The target was a two-component system response regulator from Pseudomonadota, or possibly one domain of it: MTSDTINNKHRPAQVLLVEDNYGDILLTRRAFADAKISNDLHVAASGEEAVEMLYKKGAWENSPTPDLILLDLNLPGMSGQDVLKLIKQDDLLKKIPVVILSSSKADQDVVKSYNLHANGYVVKPVSLENFSEVVQKLEQFWFSLVVLPCPSADESDM

The starting design was a 64-residue minibinder: PNKWDRKIEKQYEKLKTISPGNLRTAPLDLLGIWLNAFNDPEFTPESRKLHDEVEKELFKKIRQ

Backbone model:
């Protein structure tokens, strides 16, 4: 074992964005492109497409399992609530952290009323500056969100 | 204290009693508060500081 074995645990973070709004997709791509951690952003433009990617079906058979899911509730066809329900009922998928992109706080209450558990909610609309702040916060928690050991938190390493 | 302070303090109290097995979900709960709060004017600089302190305590416990 030499210099290239340790990085199996530090592969690019795999992020699935489930979002149909082109502007919100571009904002998210820009925020993750500017992020300090290495990441791959995958986009599903509908609930059905997200399900195919998560179950690695058809064109998505080689899709990686996400480390984090950003899920818009307002999707064409299969709703984001239905996608969330499917994720949380699956023994393997339910381990993946889900952050909901919602249009209002009322959307959050609807999700909670169905006993569906999300790991966080971001209320739209968001500016690039605000979404970059969200991405930076996700970076701080990243190793806690995935199975790998937490990094050192000593920012004052003098 | 405002609503964010109360939510953050509630998370801090949970950390005092949380089992090692439950420390895996605590980061997501604390992150969720921040995600909901960051654009709310009631999430004041003092509330942000409180959140930062609870984060530090959480990450100390995870590191053990």
């Amino acid at each position: 074992m030499t210099s290239d074995t340790i990085n199996n645990k530090h592969r690019p973070a795999q992020v699935l964005l489930v979002e149909d709004n082109y502007g919100d997709i571009l904002l998210t791509r820009r925020a993750f492109a500017d992020a300090k951690i290495s990441n791959d952003l995958h986009v599903a433009a509908s609930g059905e497409e997200a399900v195919e990617m998560l179950y690695k079906k058809g064109a998505w058979e080689n899709s990686p399992t996400p480390d984090l899911i950003l899920l818009d509730l307002n999707l064409p066809g299969m709703s984001g609530q239905d996608v969330l329900k499917l994720i949380k009922q699956d023994d393997l998928l339910k381990k993946i952290p889900v952050v909901i992109l919602s249009s209002s706080k009322a959307d959050q209450d609807v999700v909670k009323s169905y006993n569906l558990h999300a790991n966080g909610y971001v209320v739209k609309p968001v500016s690039l500056e605000n979404f970059s702040e969200v991405v930076q916060k996700l970076e701080q928690f990243w190793f806690s969100l995935v199975v790998l050991p937490c990094p050192s938190a000593d920012e004052s390493d003098m | 204290p405002n609503k964010w302070d109360r939510k953050i303090e509630k998370q801090y109290e949970k950390l005092k009693t949380i089992s090692p097995g439950n420390l895996r979900t605590a980061p997501l709960d604390l992150l969720g508060i921040w995600l909901n709060a960051f654009n709310d004017p009631e999430f004041t600089p003092e509330s942000r500081k409180l959140h930062d302190e609870v984060e530090k305590e959480l990450f100390k416990k995870i590191r053990q």

The site was a largely hydrophobic surface, formed by the target's helical residues V134, L138, F141 and L145, its strand residues V99 and G120 to V122, and P97 in a loop. Polar target residues, including N130, E133, K137 and S144, lay alongside. The binder's second helix covered this surface with P27, L28, L31, W34, L35 and F38, while its N36 hydrogen-bonded to the target backbone. From the binder's third helix, R48 and E55 formed salt bridges with target E133 and K137, respectively, and F59 rested against target F141.

All structures and effects on binding here are a prediction model's presumably reasonable guesses, and none was measured. Each step changed the incumbent, meaning the best design up to that point.

## Step 1: N39Q

N39Q ranked far worse than the starting design. Binder N39, in the loop after helix 2, only grazed target N130, and with glutamine the model could not place the binder reliably. The extra methylene may have been hard to accommodate, but so light a contact hardly explains the size of the loss.

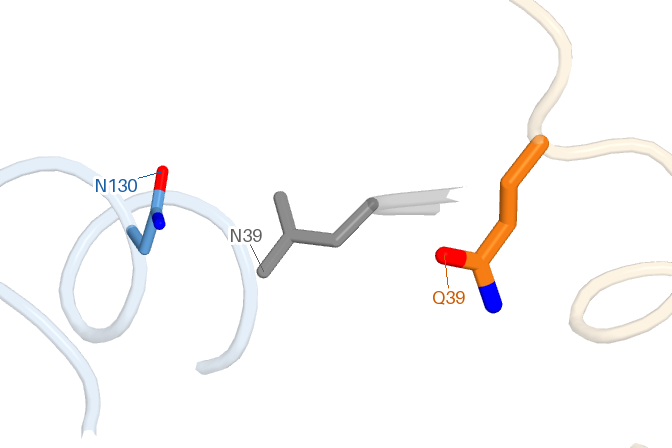
N39Q is overlaid on the earlier pose, with the old side chain in gray, the new one in orange and target N130 in blue. The close-ups each come from a single predicted structure, whose polar contacts are dashed; the discussion ignores those that don't recur across predictions.

## Step 2: N36Q

Predicted binding was essentially unchanged by N36Q, and the starting design remained the incumbent. On helix 2, binder N36 had leaned on target Y121 and hydrogen-bonded to its backbone. Glutamine kept the packing but lost the bond, and binder L35 lost contact with target V122. That hydrogen bond therefore seemed dispensable.

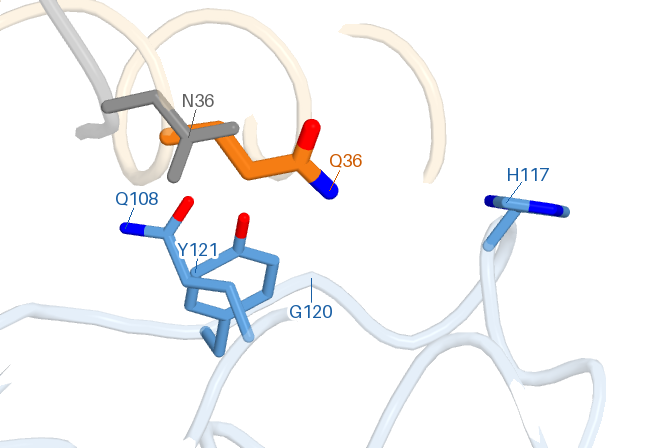
N36Q is shown with target Q108, H117, G120 and Y121.

## Step 3: L35G

L35G was computed to be unfavorable. Binder L35 had reached from helix 2 to target V99, G120, V122 and V134, whereas the glycine variant had no dependable placement. Removing the side chain presumably left this hydrophobic patch uncovered, and glycine may also have loosened the helix.

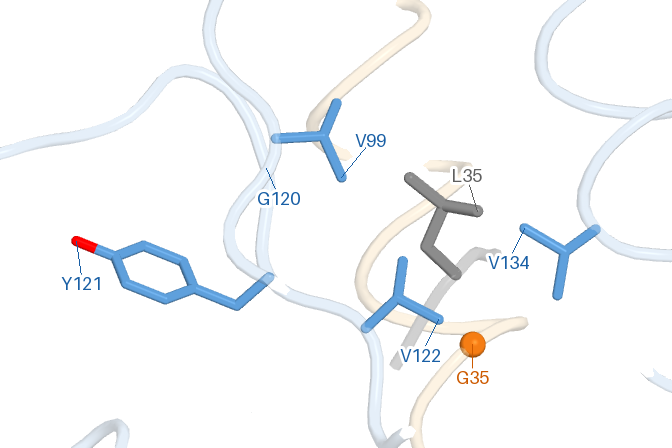
L35G is shown among target V99, G120, Y121, V122 and V134.

## Step 4: N36Y

N36Y was predicted to be harmless, though it was not adopted. The binder's tyrosine lay against target K112, giving up asparagine's packing and hydrogen bond at target Y121, and binder L35 again lost target V122. With two quite different replacements tolerated, position 36 appeared permissive.

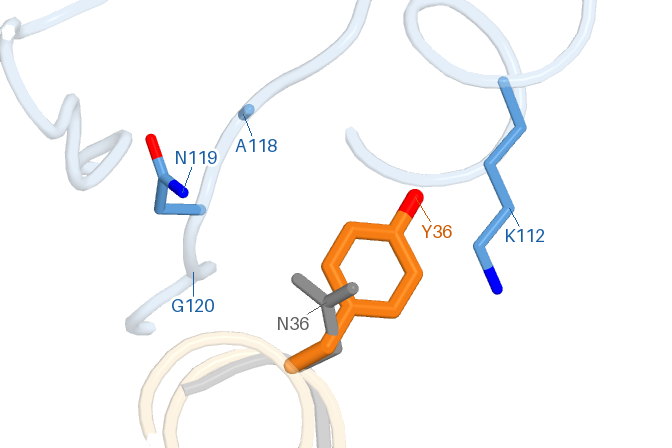
N36Y is shown near target K112, A118, N119 and G120, with the old binder overlaid on the new pose.

## Step 5: E55Q

E55Q greatly improved predicted binding, and the variant became the incumbent. On helix 3, binder E55 had formed a salt bridge with target K137 and rested on target F141. Glutamine kept the F141 contact and hydrogen-bonded to both K137 and Q140 of the target. Meanwhile binder D52 took up a salt bridge with K137, and binder L31 lost its contact with that lysine.

An amide can donate as well as accept hydrogen bonds, which a carboxylate cannot. The gain plausibly came from this wider polar network, in which the lysine still had a charged partner.

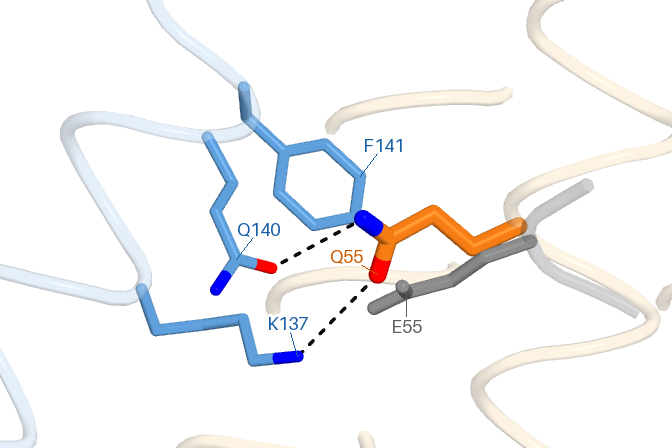
E55Q is shown with target K137, Q140 and F141.

## Step 6: N39Q

Made in the design carrying E55Q, N39Q was predicted to be very harmful. Here binder N39 had hydrogen-bonded to target N130, and lengthening it again left the binder's position uncertain. The same result in two backgrounds suggested that this loop needed asparagine's shorter reach or its backbone preferences.

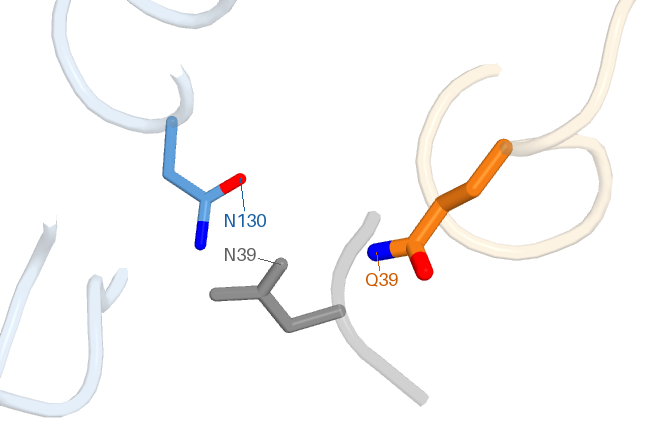
N39Q is overlaid on the incumbent's pose beside target N130.

## Step 7: G21K

G21K made the design far less likely to bind, by the model. Binder G21, in helix 2, had no consistent contact with the target, yet the lysine variant yielded no trustworthy complex. The contacts do not explain this. Glycine may have allowed a backbone shape or tight packing within the binder itself.

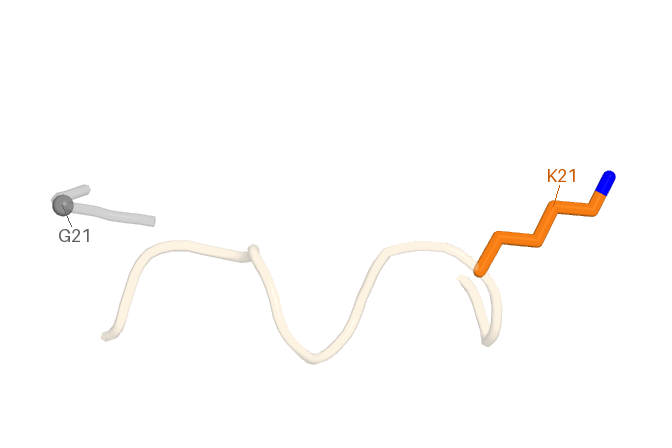
G21K is overlaid on the incumbent's pose, with no target residue near enough to draw.

## Step 8: P1M

P1M ranked about level with the incumbent and was not carried forward. Neither proline nor methionine made a lasting target contact from the binder's N-terminal loop, which probably accounted for the lack of effect.

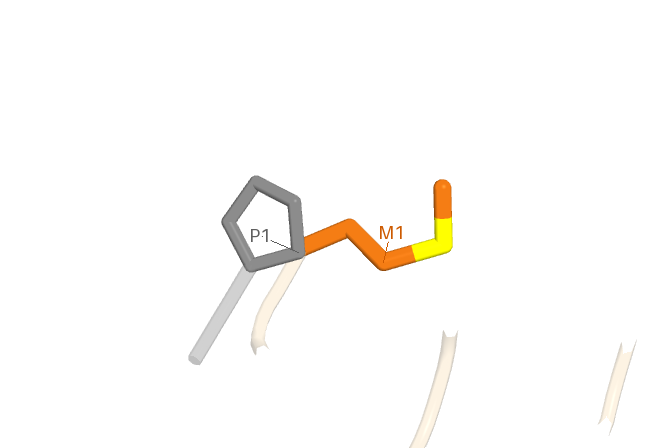
P1M is shown with no target residue in drawing range.

## Step 9: I62T

Predicted binding was sharply reduced by I62T. Near the end of helix 3, binder I62 had nestled against L148 in a target loop, and with threonine the model found no convincing arrangement. Threonine keeps isoleucine's branching but is smaller and polar, so the position probably depended on nonpolar bulk.

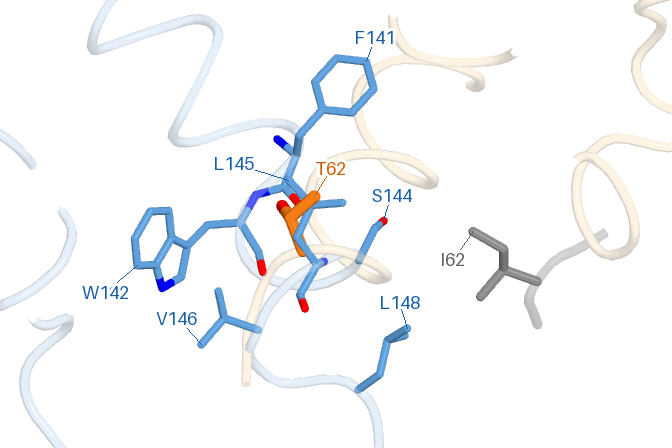
I62T is overlaid on the incumbent's pose near target residues including F141, S144, L145 and L148.

## Step 10: F59L

F59L ranked worse than the incumbent. From helix 3, the ring of binder F59 had covered target Q140, F141 and S144, while leucine only brushed S144. Although still hydrophobic, leucine apparently lacked the reach and flat face to span this part of the target helix.

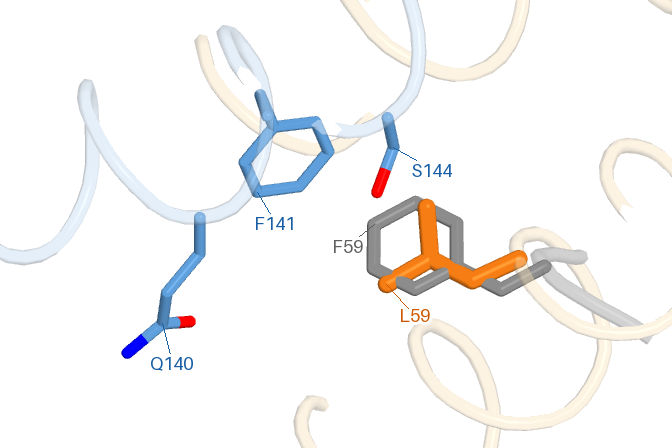
F59L is shown with target Q140, F141 and S144.

## Step 11: L35T

L35T was predicted to be harmful. In the incumbent, binder L35 had sat against target V99, G120 and V122. Threonine touched target Y121 and V122 and hydrogen-bonded to the Y121 backbone, but no longer reached V99 or G120. Together with the glycine result, this suggested that hydrophobic filling mattered here and that a new hydrogen bond could not replace it.

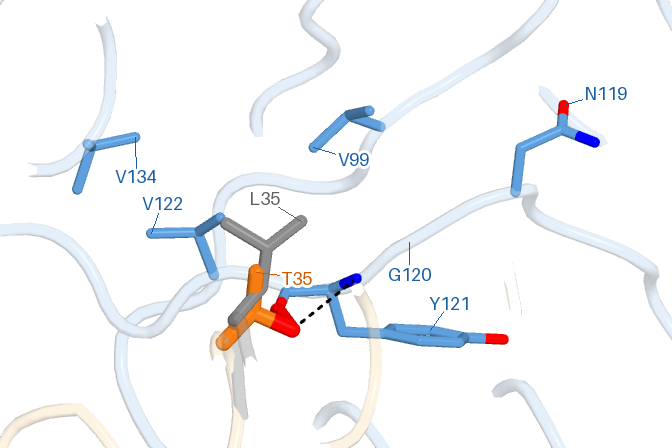
L35T is shown among target V99, N119, G120, Y121, V122 and V134.

## Step 12: L30S

L30S was computed to be strongly unfavorable. Binder L30, on helix 2, had pressed against target F141, and the serine variant could not be positioned with confidence. A small hydroxyl side chain offers little to an aromatic ring, and it may also have weakened the binder's own packing.

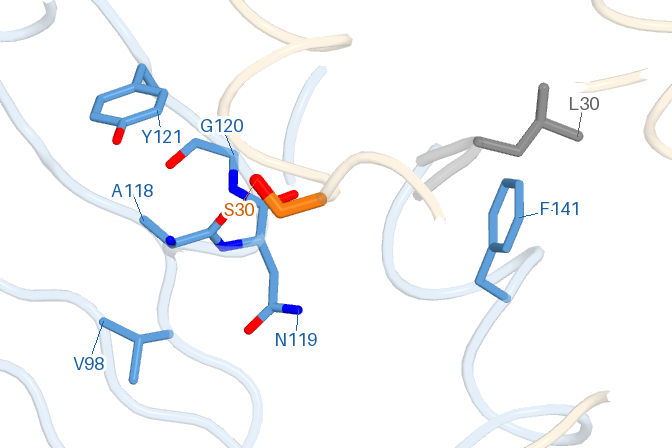
L30S is overlaid on the incumbent's pose, with target residues including V98, Y121 and F141.

## Step 13: F59M

With F59M, predicted binding was reduced. The binder's methionine retained the phenylalanine's contacts with target F141 and S144 but lost Q140. Since both aliphatic replacements fell short, a broad, rigid aromatic ring seemed the better match for this surface.

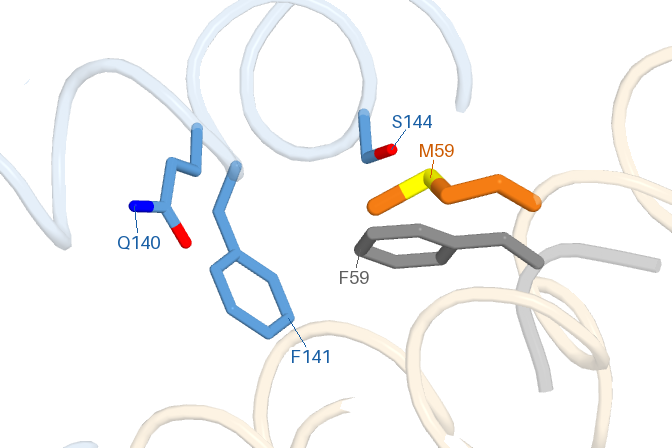
F59M is shown beside target Q140, F141 and S144.

## Step 14: H51Y

H51Y was computed to be roughly neutral, so the incumbent stood. On binder helix 3, histidine and tyrosine alike only skimmed target K137 and F141. The salt bridge between binder D52 and target K137 disappeared at no evident cost, which hinted that it was not the sole source of the gain from E55Q.

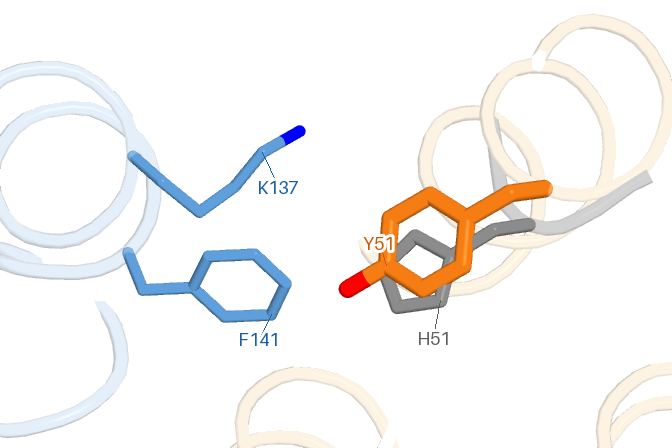
H51Y is shown with target K137 and F141.

## Step 15: L28I

L28I ranked far worse. Binder L28, on helix 2, had fitted against target P97, N119 and L145, whereas its isomer gave no reliable binding geometry. Size and hydrophobicity hardly differed, so shape was the likely cause. Isoleucine branches closer to the backbone, which could have disturbed either the fit or the helix.

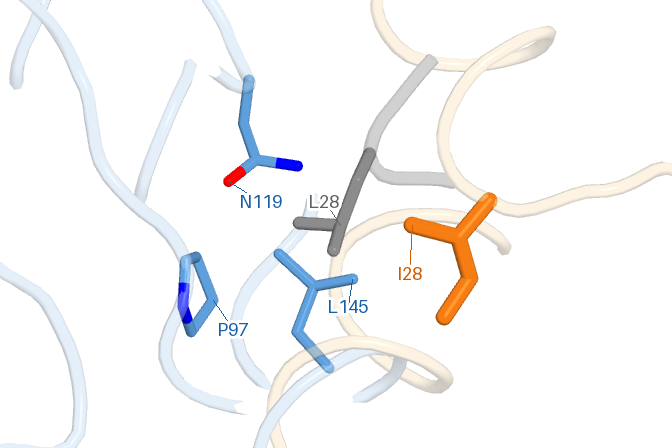
L28I is overlaid on the incumbent's pose among target P97, N119 and L145.

## Step 16: L30Y

By the model, L30Y left the design less likely to bind. The binder's tyrosine met target F141 as leucine had, so the contacts offer no clear reason. Taken with L30S, the result suggested a preference for a medium-sized nonpolar side chain, with the large ring a less damaging substitute than serine.

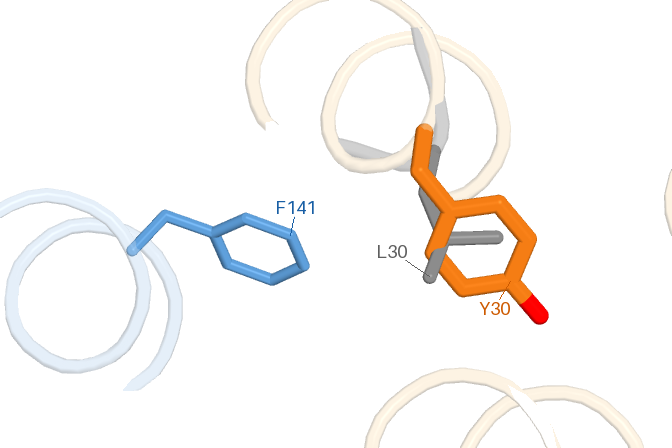
L30Y is shown beside target F141, with the old binder overlaid on the new pose.

## Step 17: F38H

F38H left predicted binding about the same and was not retained. At the end of helix 2, binder F38 had contacted target V122, N130 and V134. Histidine stayed against V134, lost V122 and hydrogen-bonded to N130. Where polar and nonpolar surface met, the new bond may have offset the lost packing.

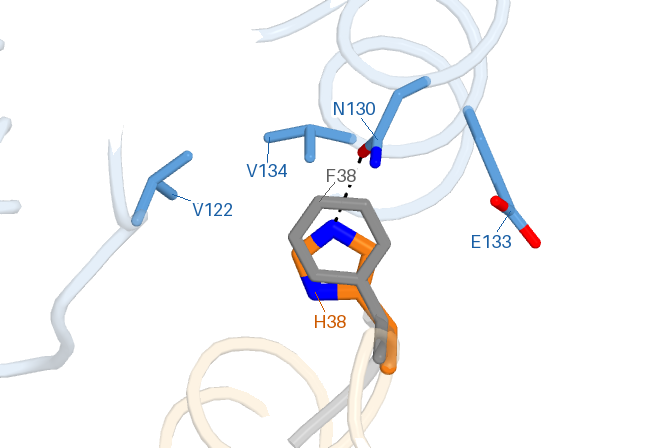
F38H is shown with target V122, N130, E133 and V134.

## Step 18: P27S

P27S was predicted to be helpful and joined E55Q in the incumbent. On helix 2, binder P27 had lain against target F141, S144 and L145. Serine kept F141, gave up L145 and hydrogen-bonded to S144, while binder R24 gained a contact with target L148. The pairing of hydroxyls may have helped, as may the removal of a proline from a helix, but this step could not separate the two.

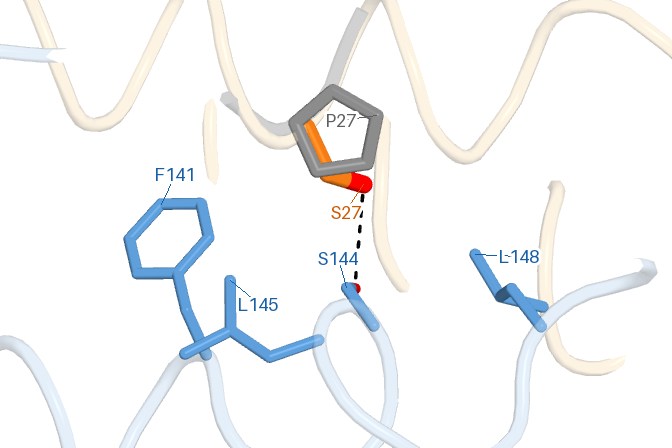
P27S is shown with target F141, S144, L145 and L148.

## The resulting design

The best design overall was P27S+E55Q, which ranked far better than the start: PNKWDRKIEKQYEKLKTISPGNLRTASLDLLGIWLNAFNDPEFTPESRKLHDEVQKELFKKIRQ

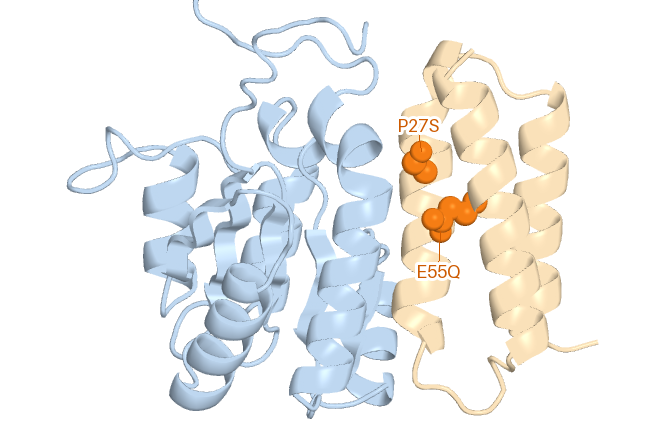
The whole final complex is shown with the target in pale blue, the binder in pale orange and the side chains of P27S+E55Q as orange spheres.

## What this target wants from a binder

The predictions favored a hydrophobic face on binder helix 2, with leucine at position 28 against target P97 and L145, at 30 against target F141, and at 35 against target V99 and V122. On helix 3, they preferred aromatic F59 over target Q140 and F141, and nonpolar I62 by target F143 and L148. Binder L31, W34 and R48 also formed part of the modelled interface but were never varied.

Beside that face, the model favored neutral hydrogen-bonding side chains: binder Q55 for target K137 and Q140, and binder S27 for target S144. Binder positions 1, 36, 38 and 51 tolerated the replacements tried, without predicted gain.

The predictions argued against smaller or more polar side chains at binder positions 30, 35 and 62, aliphatic replacements at 59, and isoleucine at 28. They also favored keeping binder G21 and N39, where longer side chains were computed to be very costly despite limited or absent contact with the target.